Interviewer: The target is a cupin type-2 domain-containing protein from Pseudomonadota: MNTPREVLKAADIAAMEPDHSVHPLNENAVRLKRSLGDATGLTQLGFHLMTLMPGHESTEYHRHLYAEECVYVLSGTGEAIVGGQTHAIGPGDFMGFPRGGAAHTMLNTGALPLVYLVAGDRPEHDVCDYPKLGKRLYKAGADKVFVDLGTAPA

The starting minibinder is: QSERERERERAERQQRRIERRLDRAGEAGDTSAFRALARELARFLISIGINPPGSSSSSSSSDVDV

In silico complex, binder last:
Amino acid sequence: MNTPREVLKAADIAAMEPDHSVHPLNENAVRLKRSLGDATGLTQLGFHLMTLMPGHESTEYHRHLYAEECVYVLSGTGEAIVGGQTHAIGPGDFMGFPRGGAAHTMLNTGALPLVYLVAGDRPEHDVCDYPKLGKRLYKAGADKVFVDLGTAPA
Amino acid sequence: QSERERERERAERQQRRIERRLDRAGEAGDTSAFRALARELARFLISIGINPPGSSSSSSSSDVDV
């Protein structure tokens, strides 16, 4: 049997090709992702080393109804917008986003890359609200649909 | 024109019905029903000319997104 990959050394991580993505609802949300969880076989948890270049956002301002997420900042500085309030963030800071909680996003307002760990669970279904855009995402695995919240259900 | 307006109203009512069923399935923890309803809603939106947001070549997953 081949060697289990439960341990990634720092050099292995540095050699990983990051996945480059742009959020479908926010062209300024340009993310470089190294999925450490996937590389080591995790399925129930997401765990990624993320990099945002100066001026980029982590995502579109949103909240999850069923997933939980958290962030630990490794280097660089920026701002987190949580529930409409702006918080400066930098190395050693932690944020937790419980399911059904306040909407959030991050912005690299610094001159250096903002590097952080992001973790969260992977519920079999989820609902994401995008308050600034008036949109909602319903998703179950690969099945996703966006809707406008003009006359959102009560 | 008036006919187009009535058609839009019917479409909106049908969309809201599917959405309410989705919300109930999600609250009940019924992922099987939730998935089926999400597929139904996606097909319905396409049928009335609403395409999903542009699939970016870098849209990689249903993953953690902070």

Designer: Every structure and binding effect discussed here is computed, not measured.

Interviewer: Is D23V+T31N+R39Y+S60R predicted to hurt binding?

Designer: Yes, badly, and no reliable complex emerges. In the starting binder, D23 pairs with target R136, T31 hydrogen-bonds to target H125, and R39 pairs with target D143, while S60 only grazes target K33. Valine and tyrosine cannot form those salt bridges, but I can't single out a cause.

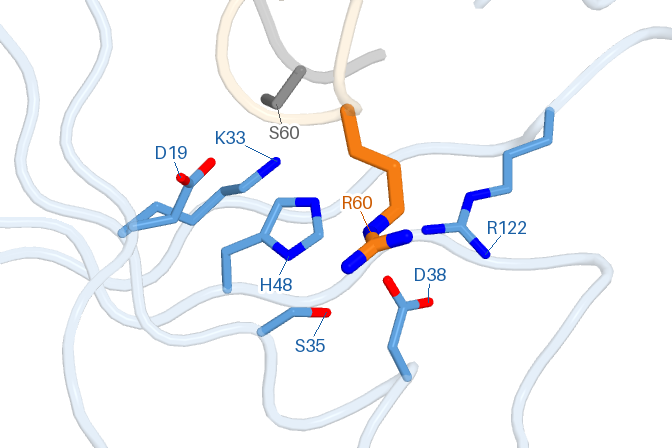
S60R laid onto the earlier pose, with the old side chain gray, the new one orange, and target residues including K33, D38 and R122 blue. Each close-up shows one of several predicted models, with close polar atoms joined by dashes; the text counts only contacts that most of the models share.

Interviewer: Would you expect R16T+E27I+F34Q+R35W to loosen the binder's hold?

Designer: Yes, the predicted loss is large, with no dependable pose. Binder R16 has no stable partner, and E27 bonds through its backbone. Binder F34, however, nestles among target H125, V127, Y138, K139 and A140, with R35 alongside. Replacing that ring with polar glutamine may sacrifice important packing.

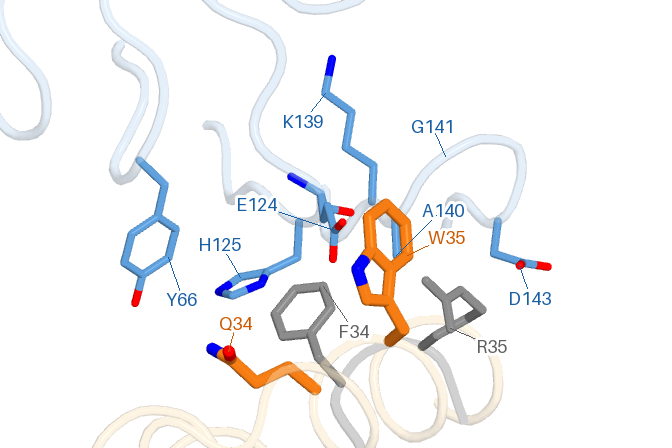
F34Q and R35W laid onto the earlier pose, near target H125, K139, A140 and D143.

Interviewer: With T31D+R35L+S56F+S60R, is binding tightened or loosened?

Designer: Much loosened, by the look of the prediction, which leaves the placement uncertain. Binder T31 lies against target E124, where aspartate could be repelled. R35L also removes a positive charge beside target D143. Neither replaced serine had much contact to lose.

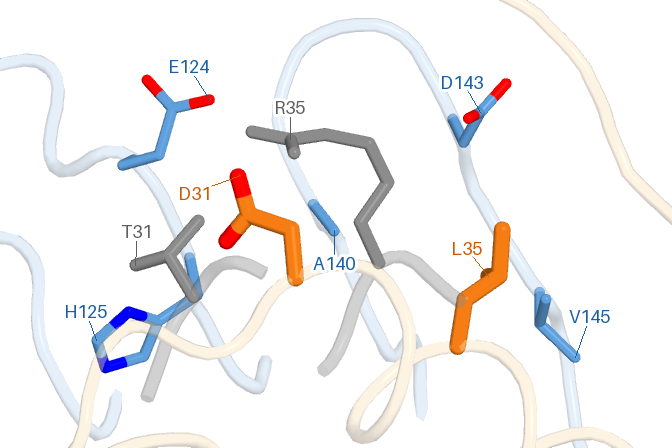
T31D and R35L with target E124, H125, A140 and D143.

Interviewer: Would G26A+P53Y+V64I+V66Y be preferred over the running best?

Designer: Yes, it is predicted to bind better, and it becomes the running best. The pose shifts. In the binder's tail, Y66 keeps valine's contact with target E69 and V118, adds H64 and G120, and hydrogen-bonds to the backbone of target D121. Binder I64 moves from the patch around target H48 to H23, P24 and K144.

In the first helix, binder A26 rests against the target's own Y66. Binder Y53 only brushes target F146, but neighboring P52 gains a backbone bond to it. Some contacts go, including binder D65's salt bridge with target R31. Tyrosine's mix of ring and hydroxyl plausibly suits this partly polar site, though the mutations share the credit.

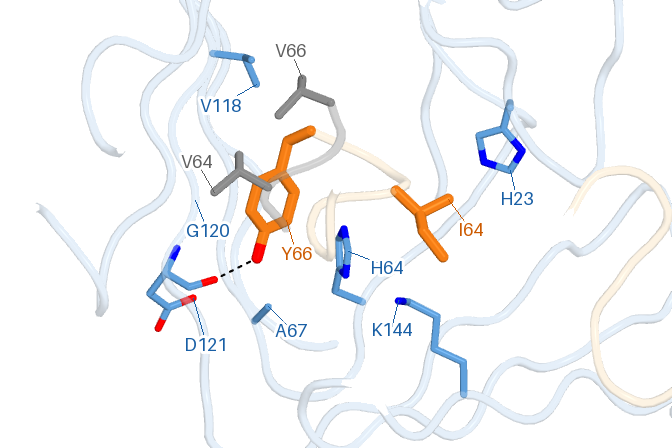
V66Y and V64I, with the old binder laid onto the new pose, near target H23, H64, V118, D121 and K144.

Interviewer: If the running best acquires E19F+D63E, which way would binding move?

Designer: Sharply downward, the prediction says. Binder F19 keeps contact with target Y138 and adds V147. Binder E63 still bonds to target H48 and R122, but loses aspartate's backbone bond to K33. The longer acid may displace the tail, although such modest changes don't fully explain the drop.

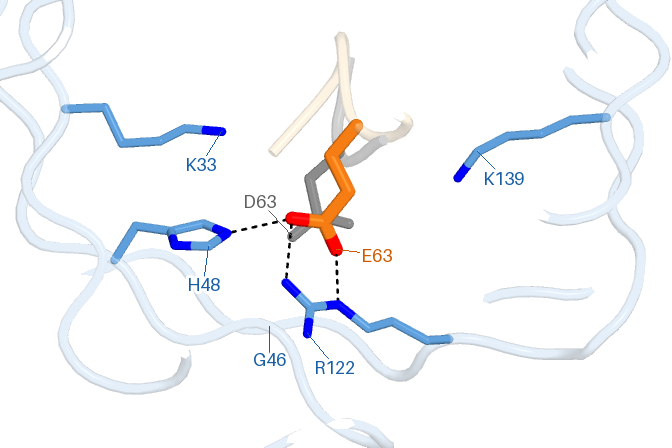
D63E with target K33, H48 and R122.

Interviewer: Does L22M+L41A+L45E+P52V hurt predicted binding?

Designer: Yes, severely, and the complex cannot be placed with confidence. Binder L22 and L41 both lean on target Y138, and L41 also covers V145 and V147. Alanine would leave that hydrophobic patch underfilled, while E45 puts charge at its edge. Replacing binder P52 might also disturb its backbone bond to target F146.

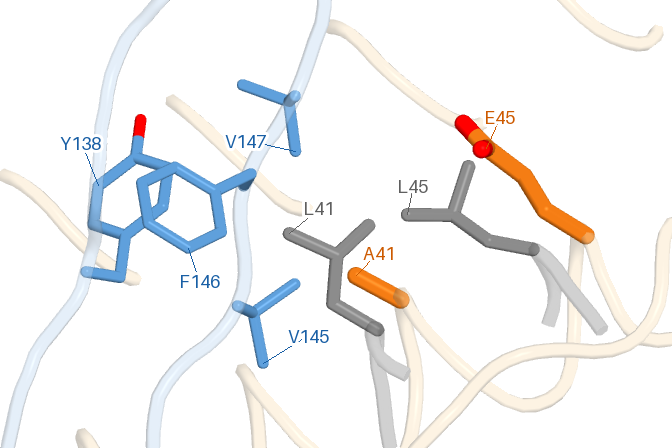
L41A and L45E laid onto the earlier pose, beside target Y138, V145, F146 and V147.

Interviewer: Would you expect F34W+A42W to weaken the hold?

Designer: Yes, greatly, with no trustworthy pose predicted. Binder F34 is already closely surrounded, and A42 sits just at the edge of target V145. Tryptophan offers more hydrophobic surface, but either position may lack room for it.

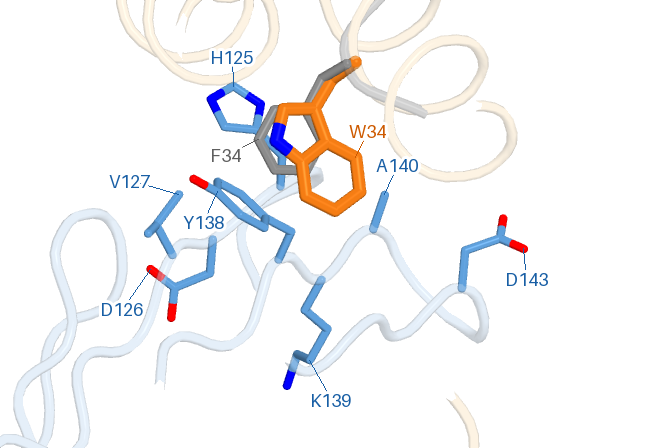
F34W laid onto the earlier pose, among target H125, V127, Y138 and A140.

Interviewer: Does R35M+S55R+D63N+Y66F tighten or loosen binding?

Designer: It loosens it considerably in the model, and the pose shifts. Binder M35 still touches target A140 but cannot pair with D143. Binder R55 loses serine's backbone bond to target P24, and N63 gives up the bonds to target K33, H48 and R122. Binder F66 still packs, but has no hydroxyl for target D121. These polar links may collectively hold the binder in register.

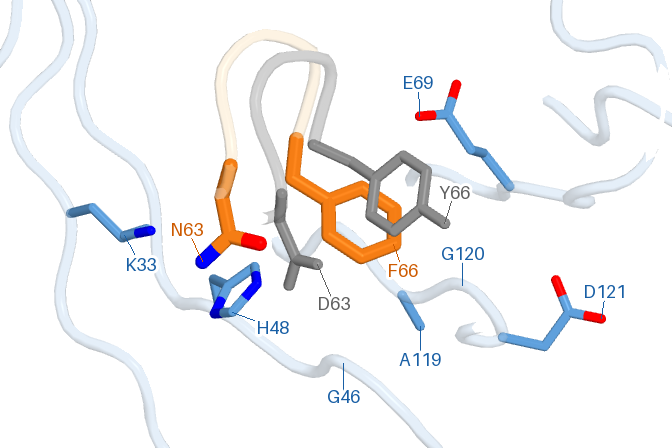
Y66F and D63N with target K33, H48, E69, G120 and D121.

Interviewer: Would E19Y+E27I+F34W+R39E be preferred for engaging the target?

Designer: No, the running best is predicted to bind far better, and this candidate has no convincing pose. Binder E19 touches target Y138, while E27 has little contact. Tryptophan may again crowd the F34 site, and R39E turns an attraction to target D143 into a likely repulsion.

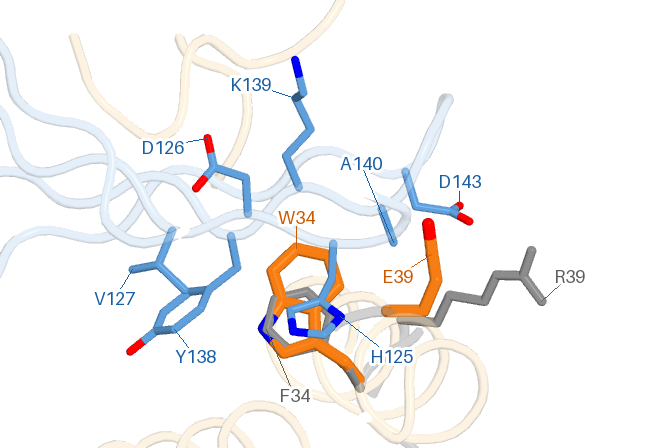
F34W and R39E laid onto the earlier pose, near target H125, Y138, A140 and D143.

Interviewer: Suppose the running best takes on P52I+Y66F. Where does binding go?

Designer: Steeply downward, most likely, as no settled complex is predicted. The binder loses both the hydroxyl that reaches target D121 and the proline whose rigidity may position its backbone against target F146. Either could matter.

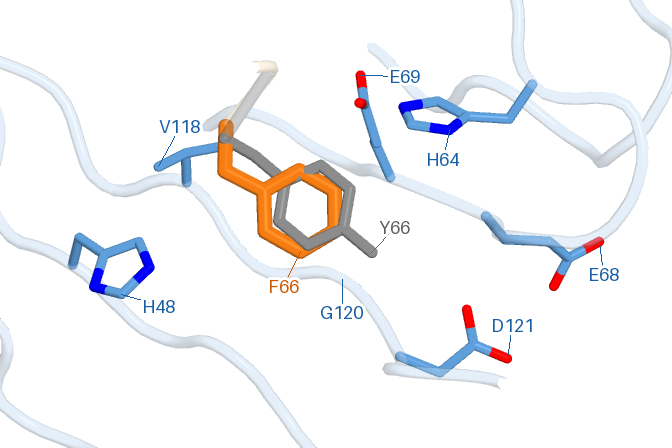
Y66F with target H64, E69, V118 and D121.

Interviewer: Is T31N+L45D+S56W+Y66I expected to hurt binding?

Designer: Yes, heavily, and its position on the target is unresolved. Isoleucine lacks binder Y66's reach and hydroxyl, and D45 brings charge near target V145 and V147. The mutations also replace small binder residues that fit against the target: T31 at H125 and S56 at P24.

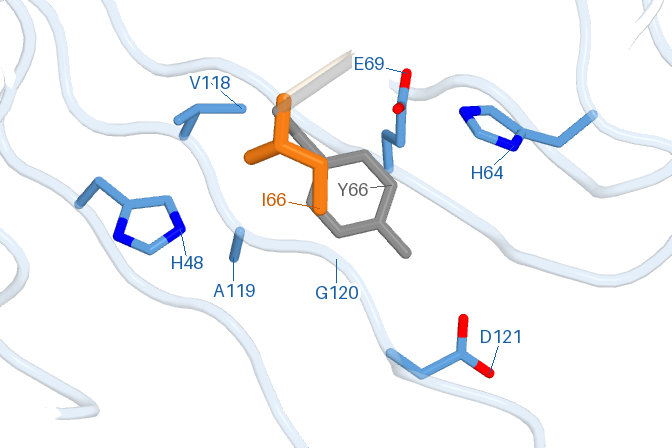
Y66I with target H64, E69, V118 and D121.

Interviewer: Would you expect E19Q+L22R to loosen the grip?

Designer: Yes, the computed loss is large, with no reliable pose. Both original binder residues lie against target Y138. Glutamine keeps glutamate's shape, so I suspect L22R more: it puts a positive charge at a hydrophobic contact near target R136. That remains an inference.

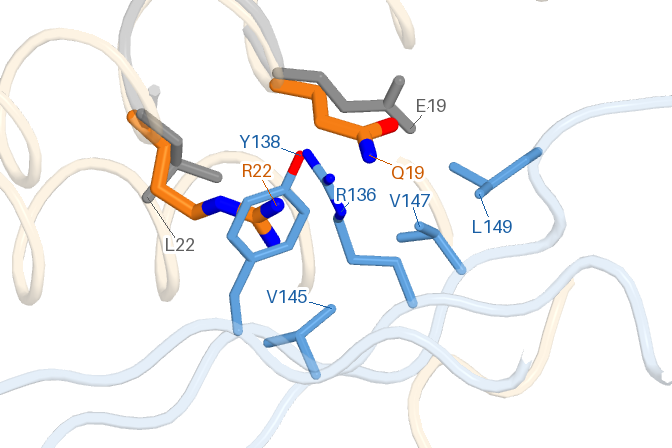
L22R and E19Q laid onto the earlier pose, near target R136, Y138 and V147.

Interviewer: With D23E+E27D+F34M+D65G, is binding tighter or looser?

Designer: Far looser, going by the prediction, which gives no firm placement. The acid swaps keep their charge but alter their reach, and methionine lacks binder F34's flat ring. Glycine removes the side chain that binder D65 uses against target H23, H62 and Y130, and may make the tail floppier.

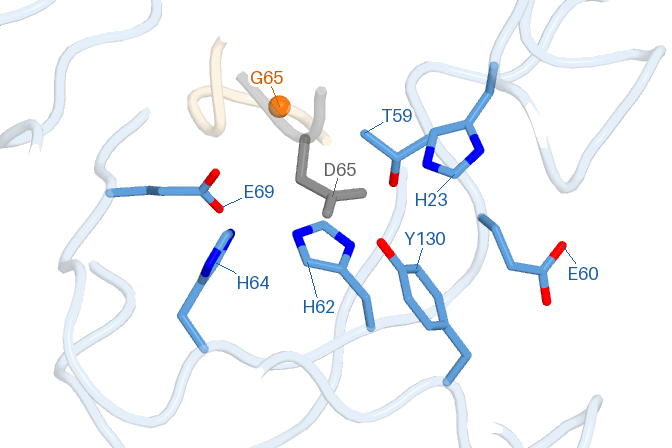
D65G with target H23, H62 and Y130.

Interviewer: Would E19D+R35K be favored over the running best?

Designer: No, it is predicted to bind much worse, without a credible pose. Both charges are preserved, yet shorter aspartate may miss target Y138, and lysine may not reproduce arginine's fit against target A140 and D143. The old contacts don't readily explain so large a loss.

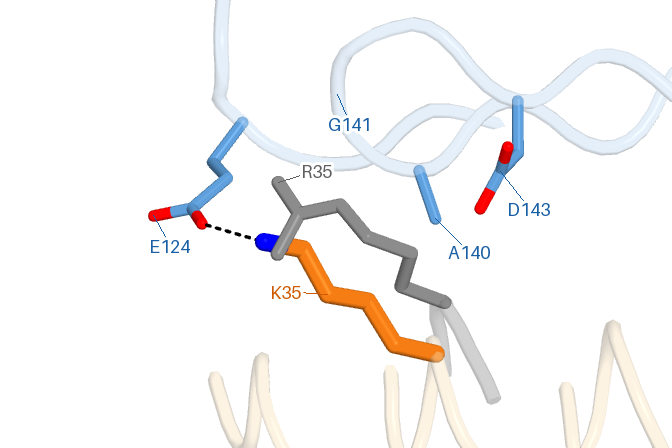
R35K with target E124, A140 and D143.

Interviewer: If we add D23I+L41Y+G54V+Y66R, which direction would binding move?

Designer: A long way down, in the prediction. Binder R66 gains a salt bridge with target E69, but loses contact with H64 and sits near positively charged R122. Binder I23 loses aspartate's bonds to target R136 and Y138, and Y41 no longer covers target V145. Binder V54 adds packing on target P24 and F146, but the gains evidently fall short.

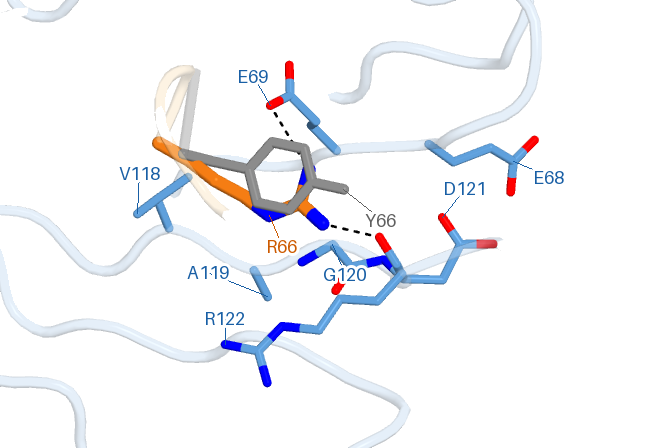
Y66R with target E69, G120, D121 and R122.

Interviewer: Does T31S+D65N hurt binding in the prediction?

Designer: No, it helps, and this candidate becomes the running best. Binder S31 preserves threonine's contacts with target E124 and H125. Binder N65 keeps the hydrogen bonds to target H23 and Y130 and the packing on H62, while adding contact with H64. A neutral amide may sit more comfortably near target E60 and E69, though neither mutation is tested alone.

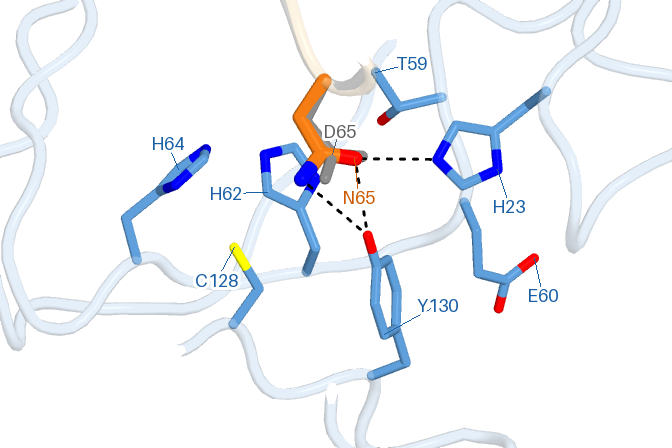
D65N with target H23, E60, H62, H64 and Y130.

Interviewer: Would you expect F34Y+L41A+A42V+I64M to loosen the hold?

Designer: Yes, markedly, and the modelled placement is unreliable. The changes add a hydroxyl at the binder's snug F34 site, enlarge A42 and shrink L41 over the target's hydrophobic patch. Flexible methionine also replaces binder I64 against target H23, P24 and K144. Packing could suffer at any of these places.

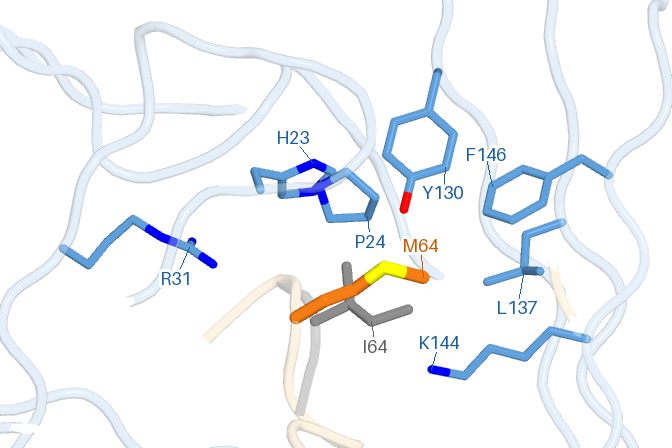
I64M with target H23, P24, R31 and K144.

Interviewer: With R16D+D23N, is binding tightened or loosened?

Designer: Seemingly neither, as computed, so the running best stays. Binder R16 was only skimming the target. Binder N23 loses the salt bridge to target R136 and the hydrogen bond to Y138, but binder E19 picks up a bond to Y138, perhaps compensating. That salt bridge therefore looks dispensable, and a weak explanation for the earlier losses involving D23.

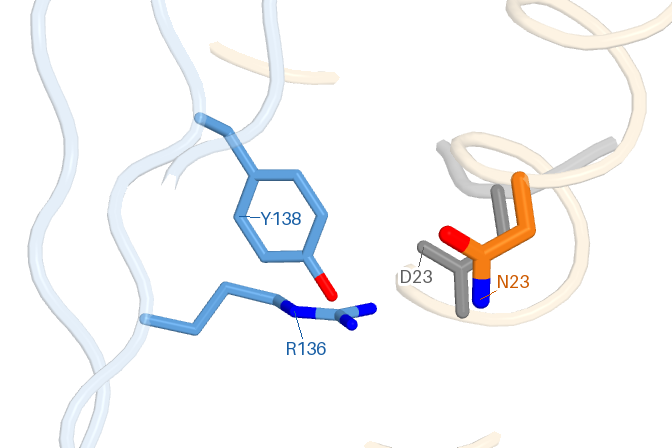
D23N with target R136 and Y138.

Interviewer: Would S31Y+D63Y be preferred over the running best?

Designer: No, its predicted binding is far weaker. Binder Y31 touches target E124 and H125 but loses serine's hydrogen bond. Binder Y63 has no lasting contact, giving up target K33, H48 and R122, and binder Y66 loses its links to target K33 and H64. Bulky rings seem poor substitutes for these short polar side chains.

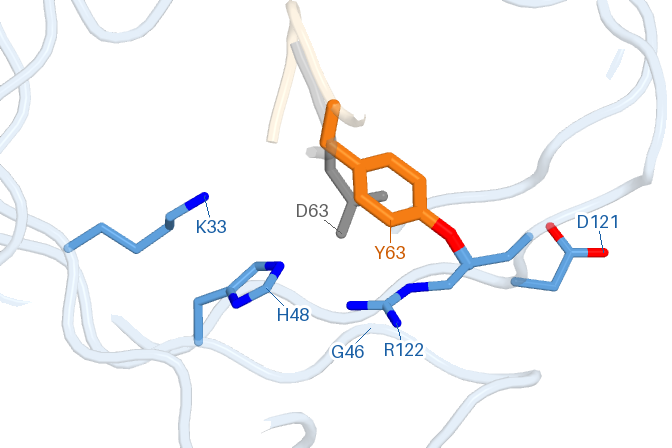
D63Y with target K33, H48 and R122.

Interviewer: Which design comes out best overall?

Designer: The one carrying G26A+T31S+P53Y+V64I+D65N+V66Y. It is predicted to bind better than the start, with a confidently modelled interface: QSERERERERAERQQRRIERRLDRAAEAGDSSAFRALARELARFLISIGINPYGSSSSSSSSDINY

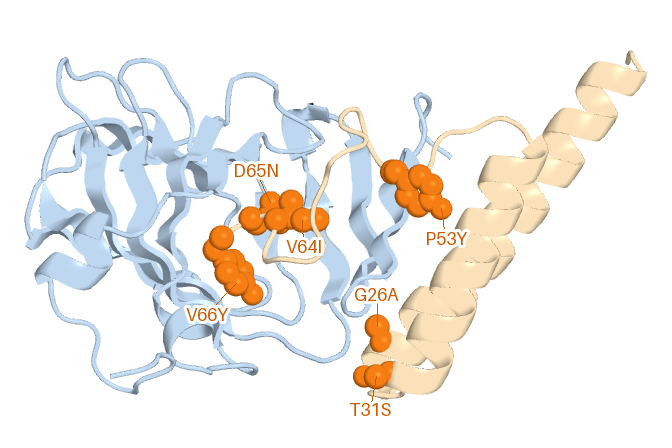
The final complex, with the target pale blue, the binder pale orange and side chains differing from the start as orange spheres.

Interviewer: What does this target want from a binder?

Designer: The predictions favor well-fitted hydrophobic packing from the helices, together with a precisely bonded tail. On the helices, that means binder L22 and L41 over the target's Y138 patch and F34 between target H125 and A140. They also favor a small hydroxyl-bearing residue at binder position 31 for target H125, and arginines at 35 and 39 for target D143. Binder E19 and A26 add contacts, while position 23 appears able to do without its charge.

In the loop and tail, binder P52 and S55 make backbone bonds to target F146 and P24. The favored ending is a short acid at 63 for target H48 and R122, isoleucine at 64 against H23 and P24, a neutral amide at 65 for H23 and Y130, and tyrosine at 66, packing on V118 and bonding to D121.

The predictions argue against resizing F34 or L41, putting charge on the hydrophobic patch, placing acids opposite target E124 or D143, and replacing short polar contacts with bulky rings. Even conservative swaps can be costly. Because every candidate combines mutations, these preferences are inferences from the overall pattern.